# A nanobody interface with an HxlR-type helix-turn-helix protein

The target is an HxlR-type helix-turn-helix domain-containing protein from unclassified Theionarchaea. The site engaged by the nanobody spans a helical surface and the neighbouring strands and loops.

Target sequence: MPKIKRELEYRFLYTLGLKGTIRILKFLKKHGKGQYKDLLELDLIVSTLNDRVRTLIKMGLISHNITLIEKREEWYTLTKKGKKVLNLVLKLEKVIKEQ

Starting nanobody: EVQLVESGGGVVQPGGSLRLSCAASGFDDYFYAMYWYRQAAGIERELIASIQIGGSTKYVDSVKGRFTISRDNSENTMYLQMNSLRAEDTGLYYCTAIELQLHGGMSRYRIYWGQGTLVTVSS

The two are predicted to dock like this:
Amino acid sequence: MPKIKRELEYRFLYTLGLKGTIRILKFLKKHGKGQYKDLLELDLIVSTLNDRVRTLIKMGLISHNITLIEKREEWYTLTKKGKKVLNLVLKLEKVIKEQ
Amino acid sequence: EVQLVESGGGVVQPGGSLRLSCAASGFDDYFYAMYWYRQAAGIERELIASIQIGGSTKYVDSVKGRFTISRDNSENTMYLQMNSLRAEDTGLYYCTAIELQLHGGMSRYRIYWGQGTLVTVSS
């Protein structure tokens, strides 16, 4: 017999709701950018942080940036899409919390 | 073994178009950003365009509106569509890939360069 797998109608909402996802987006909005070491301070276990960073990059919500030629630096920023998504999440949260 | 192979360079008249390709092979992980650099004779390489795996793109001002970077993740191939070409676009065009590796509490990356493909814009 084939296995029956439960499907989520809004998998993107499930993904956005995973521990650390919105926390990373809020950090990058507040500070403009962040290095990997800064993200390690967000009170997430390392494997969770790494999974969230990978997911957010694949969704196009954050960007990994690097300089290649003189001084090697790397940092993360919100993309234009990431800013829009975070703003919508915050508006949704506000509406849900209204009396 | 990781390899990047550029193609699509050639000779074209001013105002013409070319489409460059960069085929990537040997990656165990598809988690990487890709870049186009160009180098004119006697000048240092310059970054001209980038694309993240999630589709976010950036361009230097000199190519905005004329060049379009795109990516086919199913074939690990990046493209640079070059329109309205000018004499100053002449040079070697290099593909670069940066593989991001997150392991333990460490962030590492590897940089891979292609051999380059020549673009000549002349009357």
């Amino acid at each position: 017999m084939p296995k029956i797998k439960r499907e989520l109608e809004y998998r993107f909402l499930y993904t956005l709701g995973l521990k650390g996802t919105i926390r990373i987006l809020k950090f990058l909005k507040k500070h403009g950018k962040g290095q990997y070491k800064d993200l390690l301070e967000l009170d997430l276990i390392v494997s969770t942080l790494n999974d969230r960073v990978r997911t957010l990059i694949k969704m196009g919500l954050i960007s990994h940036n690097i300089t290649l030629i003189e001084k090697r630096e790397e940092w993360y920023t919100l993309t234009k899409k990431g800013k829009k998504v975070l703003n919508l999440v915050l508006k949704l949260e506000k509406v849900i919390k209204e009396q | 073994e990781v390899q990047l192979v550029e193609s699509g360079g050639g000779v074209v008249q001013p105002g013409g178009s070319l489409r460059l390709s960069c085929a990537a092979s040997g990656f165990d992980d598809y988690f990487y950003a890709m870049y186009w650099y160009r180098q004119a004779a006697g000048i240092e390489r310059e970054l001209i365009a980038s694309i993240q795996i999630g589709g976010s793109t950036k361009y230097v001002d000199s190519v905005k509106g004329r060049f379009t970077i795109s990516r086919d993740n199913s074939e690990n191939t990046m493209y640079l569509q070059m329109n309205s070409l000018r004499a100053e676009d002449t040079g070697l065009y290099y593909c670069t890939a940066i593989e991001l590796q997150l392991h333990g509490g460490m962030s590492r990356y590897r940089i891979y360069w292609g051999q380059g493909t020549l673009v000549t814009v002349s009357s």

All structures and outcomes here are model predictions, and experiments might show something different. Numbering is sequential along each chain and follows no antibody scheme.

At the start, the binder's CDR1 and CDR2 loops meet the target helix carrying Arg54, Ile57 and Lys58, while CDR3 extends from target Tyr36 and Asn50 to His64, Ile66 and Glu74. Each round modifies the best design so far and is compared with it.

## The helical face and its borders

Round 1 makes Y30L, G54E, Y109F and R110D. Binder Gly54 only grazes target Ile57, Lys58 and Gly60, and Tyr109 lies against target Ile66, Arg72 and Glu74; Tyr30 and Arg110 have no stable contacts. For this binder, the changes are predicted to help binding greatly, and all are kept.

Glu54 now meets target Ile57, Gly60 and Thr79 and hydrogen-bonds to Ser63. Phe109 retains target Ile66 and Arg72, while the other two positions remain unengaged. Filling the space beside glycine with a hydrogen-bond acceptor is a plausible source of the gain, though no change is isolated.

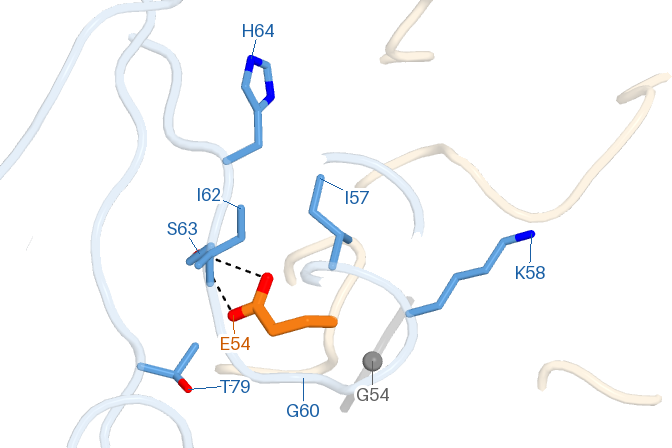
G54E beside target Ile57, Gly60, Ser63 and Thr79, with the old residue in gray, the new in orange and target residues in blue. These views use one predicted model apiece and draw its polar contacts as dashes; the text goes by what most predictions agree on, which may be fewer bonds.

Round 2 pairs Y32T with M106R. Binder Tyr32 has no lasting contact, and Met106 brushes target Tyr36. Edited in this way, the binder is expected to bind more strongly, and both changes carry forward.

Thr32 rests on target Ile57, while Arg106 remains peripheral. Binder Phe31 leaves the helix, Leu30 takes over its contacts with target Ile57 and Lys58, and Asp29 forms a salt bridge with target Arg54. The smaller threonine may let CDR1 settle differently.

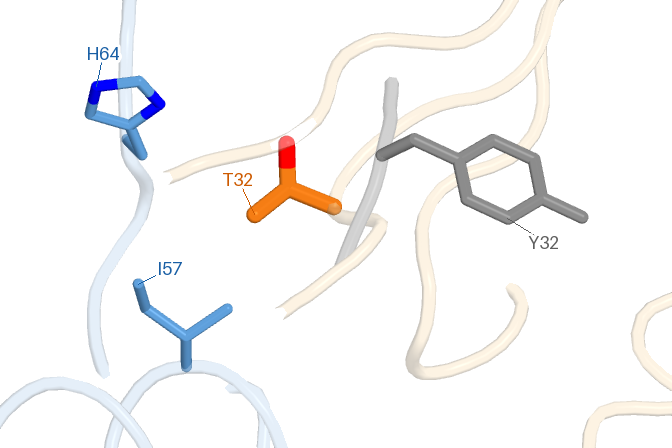
Y32T beside target Ile57 and His64.

## CDR3 and the surface around target Tyr36

Round 3 combines D29Q, G104Q, G105I and S107L. Binder Asp29 pairs with target Arg54, both glycines skim the helices, and Ser107 touches target Tyr36 and hydrogen-bonds to Glu74. Under this variant, the predicted interaction is essentially unaffected, and the changes are not adopted.

The pose shifts. Leu107 lies against target Tyr36, Asn50 and Val53, and Gln104 and Ile105 make backbone hydrogen bonds to target Arg54 and Asn50, respectively. These gains may offset the lost salt bridge, serine hydrogen bond and packing at target Ile57 and His64.

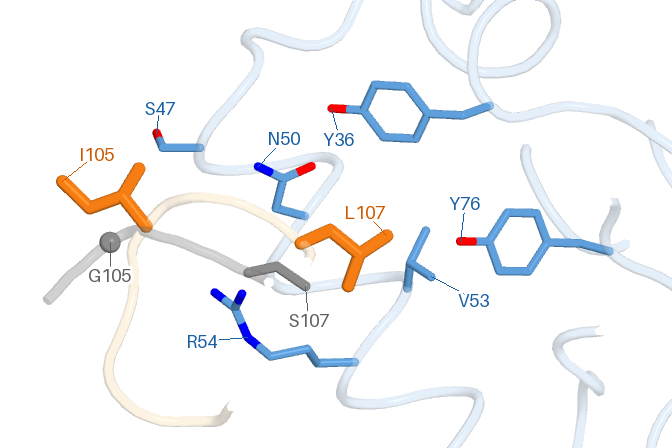
S107L and G105I near target Tyr36, Asn50 and Val53, with the old binder laid onto the new pose.

Round 4 tries G104S and S107R, where Gly104 skims target Val46 and Asn50 and Ser107 contacts target Tyr36 and Glu74. Of the two designs, the better predicted binder is the best design so far, which stays.

Arg107 forms a salt bridge with target Glu74 and Ser104 a backbone hydrogen bond to target Asn50, but binder Leu102 loses target Tyr36 and Thr32 loses target Ile57. Accommodating the long arginine may cost more in packing than the charge pair returns.

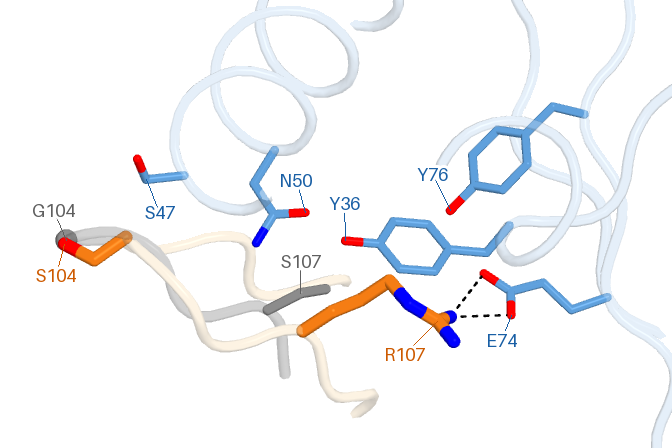
S107R and G104S near target Tyr36, Asn50 and Glu74, with the old binder laid onto the new pose.

Round 5 introduces D29G, L100F and R106L. Binder Asp29 pairs with target Arg54, Leu100 rests on target His64, and Arg106 grazes target Tyr36. The variant is predicted to bind far worse and is discarded.

No reliable arrangement of the complex emerges, so new contacts cannot be assigned. Phenylalanine may crowd target His64 and glycine may loosen CDR1, but both ideas are conjecture.

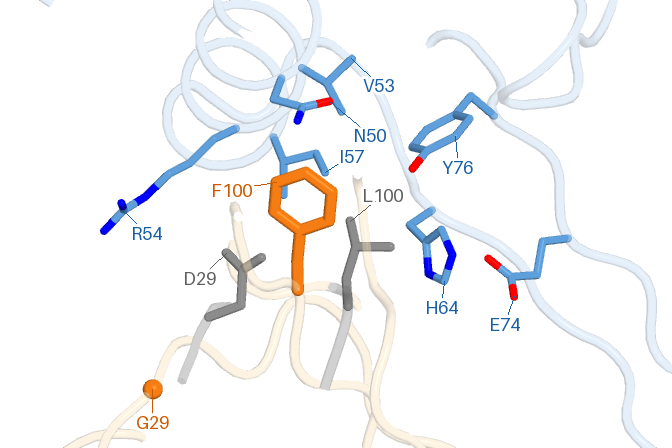
L100F and D29G with target Arg54, Ile57 and His64.

Round 6 makes D29Q, L102E, R106M and S107R. Binder Leu102 sits among target Tyr36, Asn50, Val53 and Arg54, while Asp29, Arg106 and Ser107 have the contacts already described. For this binder, the set is predicted to hinder binding severely, and it is dropped.

The binder's placement is again uncertain. Putting a carboxylate into leucine's partly nonpolar seat is a likely penalty, because a charged group must shed water to enter, although the other changes may contribute.

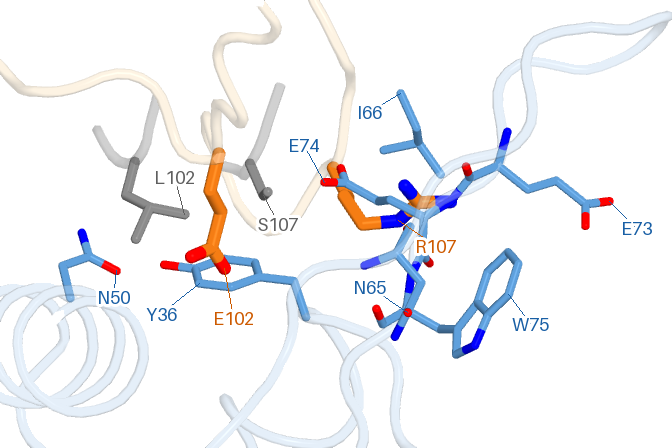
L102E and S107R near target Tyr36, Asn50 and Glu74, with the variant laid onto the earlier design's pose.

Round 7 combines E54I, S107R, F109Y and I111V. Binder Glu54 at this stage touches target Gly60, and Ser107 contacts target Tyr36 and Glu74. Phe109 covers target His64, Ile66, Arg72 and Glu74, and Ile111 brushes target Leu68 and Arg72. So edited, the binder is expected to bind much less strongly, and nothing is retained.

Ile54 keeps target Gly60, Arg107 pairs with target Glu74, Tyr109 hydrogen-bonds to target Arg72, and Val111 meets target Leu68. These contacts hardly explain so large a loss, although binder Leu102 leaves target Tyr36, as it does alongside Arg107 in round 4.

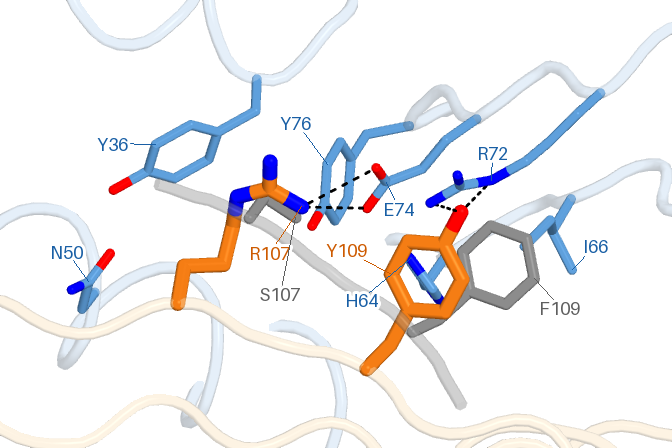
F109Y and S107R among target Tyr36, Ile66, Arg72 and Glu74.

## CDR1 and CDR2 around target Ile57 and Lys58

Round 8 tests I53Y alone, at a binder residue lying against target Ile57 and Lys58. Under this variant, interaction is predicted to be favoured, and Tyr53 joins the best design so far.

Tyrosine keeps both partners, and its broad ring probably covers the isoleucine and the lysine's aliphatic stem more fully. Nearby, binder Thr32 gains a hydrogen bond to target His64 and Glu54 reaches target Thr79, so some of the benefit may be indirect.

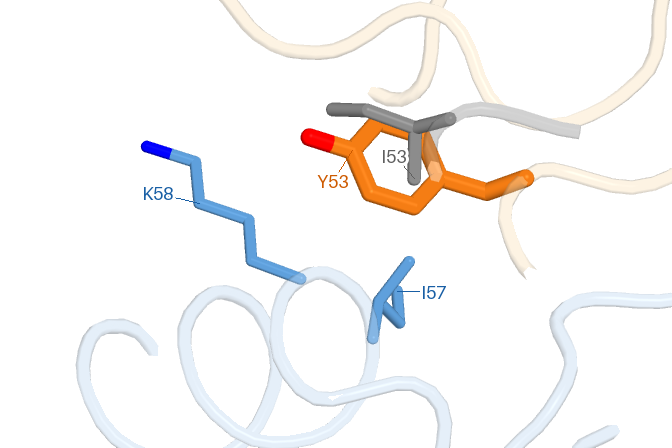
I53Y beside target Ile57 and Lys58.

Round 9 makes L30F, T32E, E54D and H103S. Binder Leu30 touches target Ile57 and Lys58, Thr32 bonds to target His64, Glu54 meets target Gly60 and Thr79, and His103 grazes target Asn50 and Arg54. Of the two designs, the best design so far is the stronger predicted binder and is retained.

Phe30 adds target Arg54, Glu32 preserves the histidine bond, Asp54 trades target Thr79 for a salt bridge with Lys81, and Ser103 stays marginal. Binder Tyr53 loses target Ile57, suggesting that the new phenylalanine competes for the same helical surface.

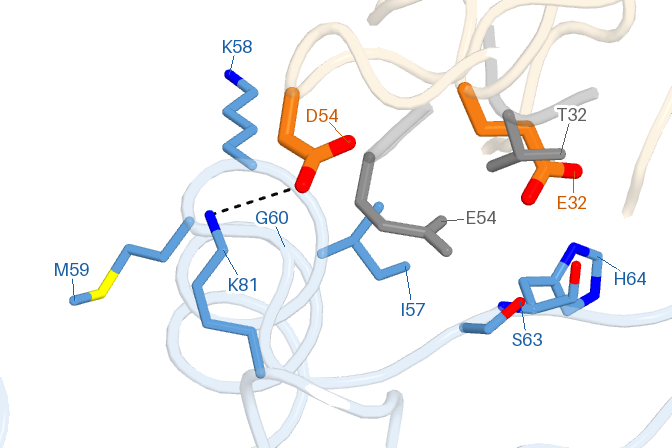
E54D and T32E near target Gly60, His64 and Lys81.

## The target strands and adjoining loops

Round 10 isolates F109Y. Binder Phe109 lies across target Ile66, Arg72 and Glu74, with a backbone hydrogen bond to Arg72. The variant is predicted to bind about equally, so phenylalanine stays.

Tyr109 keeps the packing and adds target His64 but lacks the backbone bond. Either ring appears to suit this surface, which points to the other changes in round 7 as the source of that loss.

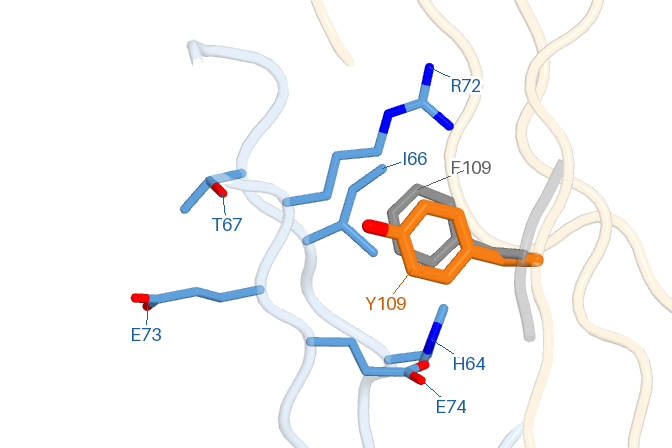
F109Y beside target His64, Ile66, Arg72 and Glu74.

Round 11 introduces A33I, Q52K and R108S. Binder Ala33 has no persistent contact, Gln52 skims target Ser63, His64 and Asn65, and Arg108 grazes target Glu74. For this binder, the changes help predicted binding, and all carry forward.

Ile33 reaches target Ile66. Lys52 hydrogen-bonds to target Ser63, Asn65 and the backbone of His64, and Ser108 makes a backbone hydrogen bond to target Glu74. Lysine's flexible chain and hydrogen-donating tip seem well matched to this polar strand, while isoleucine adds nonpolar contact, but the credit cannot be divided.

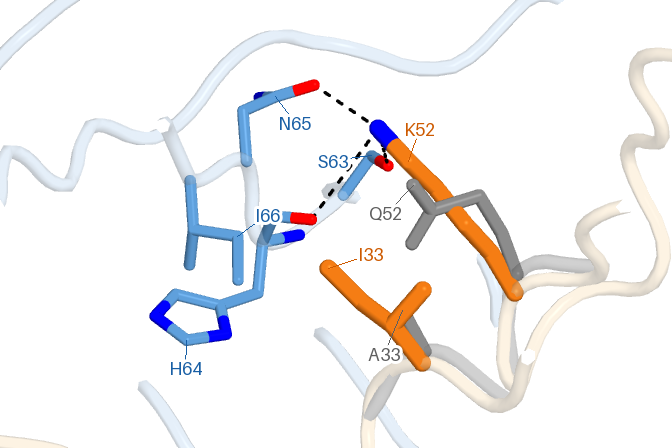
Q52K and A33I along target Ser63, His64, Asn65 and Ile66.

Round 12 tests I111L, where the binder's isoleucine rests against target Leu68. With this change, the binder is expected to bind about as strongly, and Ile111 remains.

Leu111 makes only glancing contact with target Leu68, suggesting that close packing at this edge contributes little.

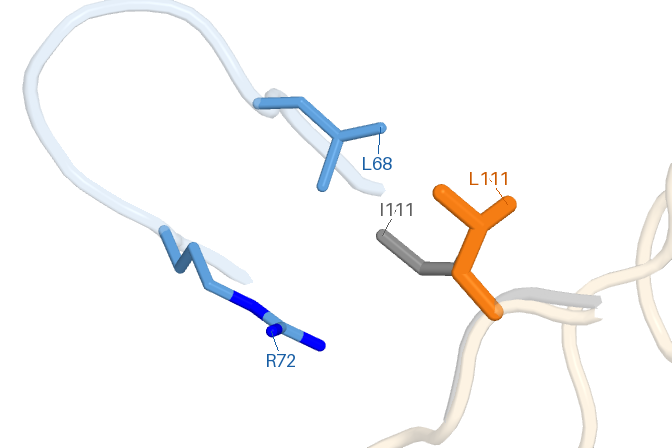
I111L beside target Leu68 and Arg72.

## From target Gly60 across the strands to Tyr36

Round 13 pairs I33T with E54M. Binder Ile33 touches target Ile66, while Glu54 lies against target Gly60, Ser63 and Thr79 and hydrogen-bonds to the serine. Under this variant, the modelled interaction is disfavoured, and neither change is kept.

Thr33 merely brushes target His64, and Met54 lies against target Lys58 and Gly60 without the serine bond. Both a nonpolar contact and a polar anchor disappear, and either could account for the decline.

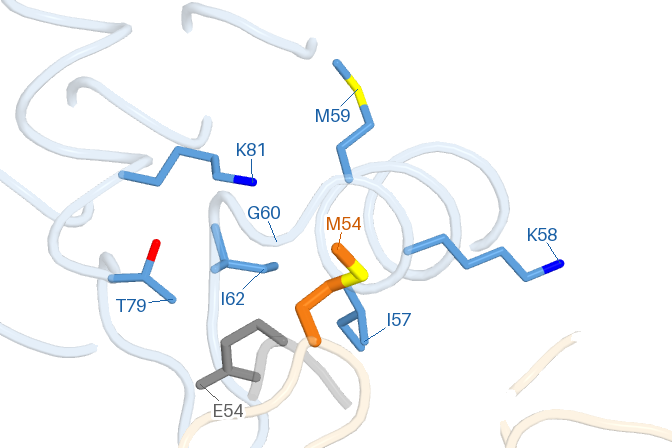
E54M near target Lys58, Gly60 and Thr79.

Round 14 makes E54T, F109Q and D110E. Binder Glu54 bonds to target Ser63, Phe109 covers target Ile66, Arg72 and Glu74, and Asp110 grazes target Arg72. Between the variant and the best design so far, the predictions prefer the latter, which stands.

Thr54 scarcely reaches the target, and Glu110 has no stable partner. Gln109 hydrogen-bonds to target Glu74, but binder Ile33 loses target Ile66 and Lys52 its bond to the target His64 backbone. A shorter residue at 54 and the missing ring at 109 may together loosen the hold on the strand.

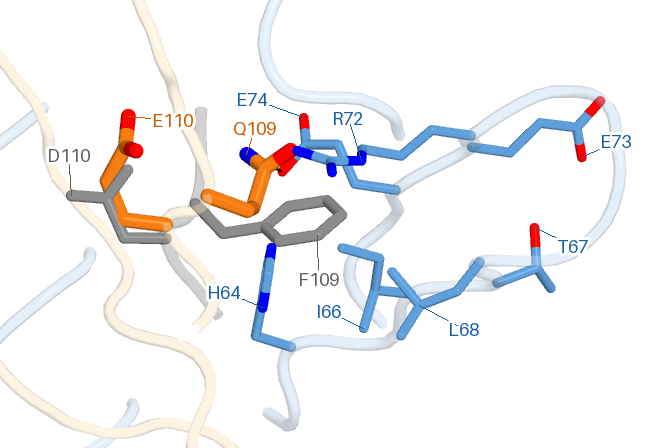
F109Q and D110E near target Ile66, Arg72 and Glu74.

Round 15 combines I33P, E54D and I98V. Both binder isoleucines touch target Ile66, and Glu54 spans target Gly60, Ser63 and Thr79. The variant is computed to bind worse and is set aside.

Pro33 and Val98 still meet target Ile66, but Asp54 retains only target Thr79, and binder Lys52 loses its bonds to target Ser63 and His64. Aspartate keeps glutamate's charge with one methylene fewer, so reach may matter here, although proline could also reshape CDR1.

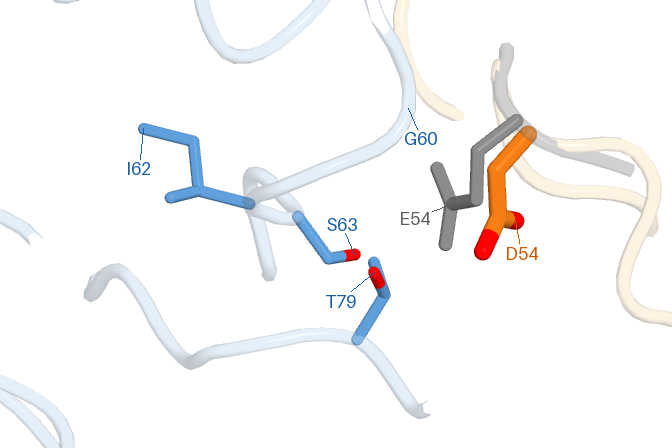
E54D beside target Gly60, Ser63 and Thr79.

Round 16 introduces T32N, L100V, H103S and S107K. Binder Thr32 contacts target Ile57 and His64, Leu100 rests on that histidine, His103 skims target Asn50, and Ser107 engages target Tyr36 and Glu74. For this binder, the set is predicted to hinder binding greatly, and it is rejected.

Asn32 keeps the histidine hydrogen bond without threonine's packing, while Val100 and Ser103 keep their predecessors' partners. Lys107 forms a salt bridge with target Glu74, but binder Ser108 loses its bond to that residue and Lys52 its bond to target His64. A long cation at 107 again seems to disturb its surroundings, though it is never tested alone.

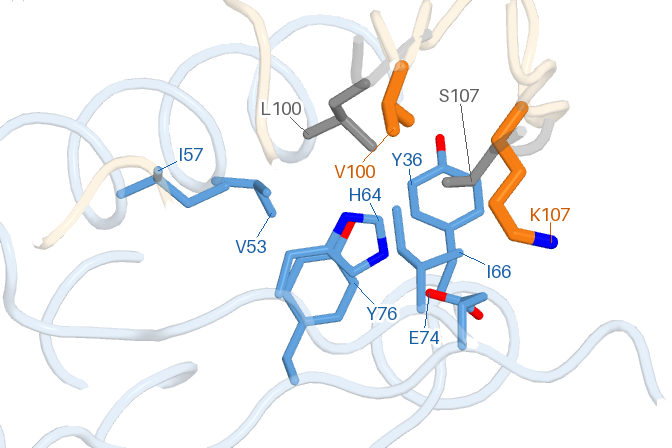
S107K and L100V near target Tyr36, His64 and Glu74.

## The interface as a whole

The best design overall comes from round 11 and is predicted to bind far better than the start. It carries Y30L, Y32T, A33I, Q52K, I53Y, G54E, M106R, R108S, Y109F and R110D.

Final sequence: EVQLVESGGGVVQPGGSLRLSCAASGFDDLFTIMYWYRQAAGIERELIASIKYEGSTKYVDSVKGRFTISRDNSENTMYLQMNSLRAEDTGLYYCTAIELQLHGGRSSFDIYWGQGTLVTVSS

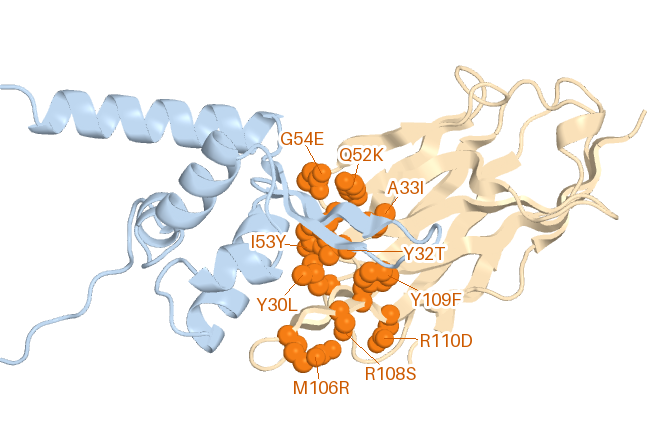
The final complex, with the target in pale blue, the binder in pale orange and side chains that differ from the start as orange spheres.

On the target helix, the predictions favour covering Ile57 and Lys58 with binder Tyr53, the only improvement traced to a single change, supported by Leu30 and a compact Thr32. Binder Asp29 complements target Arg54, although round 3 suggests that its loss can be offset. Along the target strand from Ser63 to Ile66, they favour a long hydrogen-bond donor at binder position 52, glutamate at 54, and aliphatic side chains at 33, 98 and 100. Elsewhere in CDR3, they favour leucine at 102, serines at 107 and 108 facing target Glu74, and phenylalanine or tyrosine at 109, while 111 accepts isoleucine or leucine.

The cautions all rest on combined changes. The predictions disfavour designs that shorten binder Glu54 or make it nonpolar, charge position 102, resize Leu100, or place arginine or lysine at 107. On this target, a new salt bridge appears to be worth less than the packing and hydrogen bonds it can displace.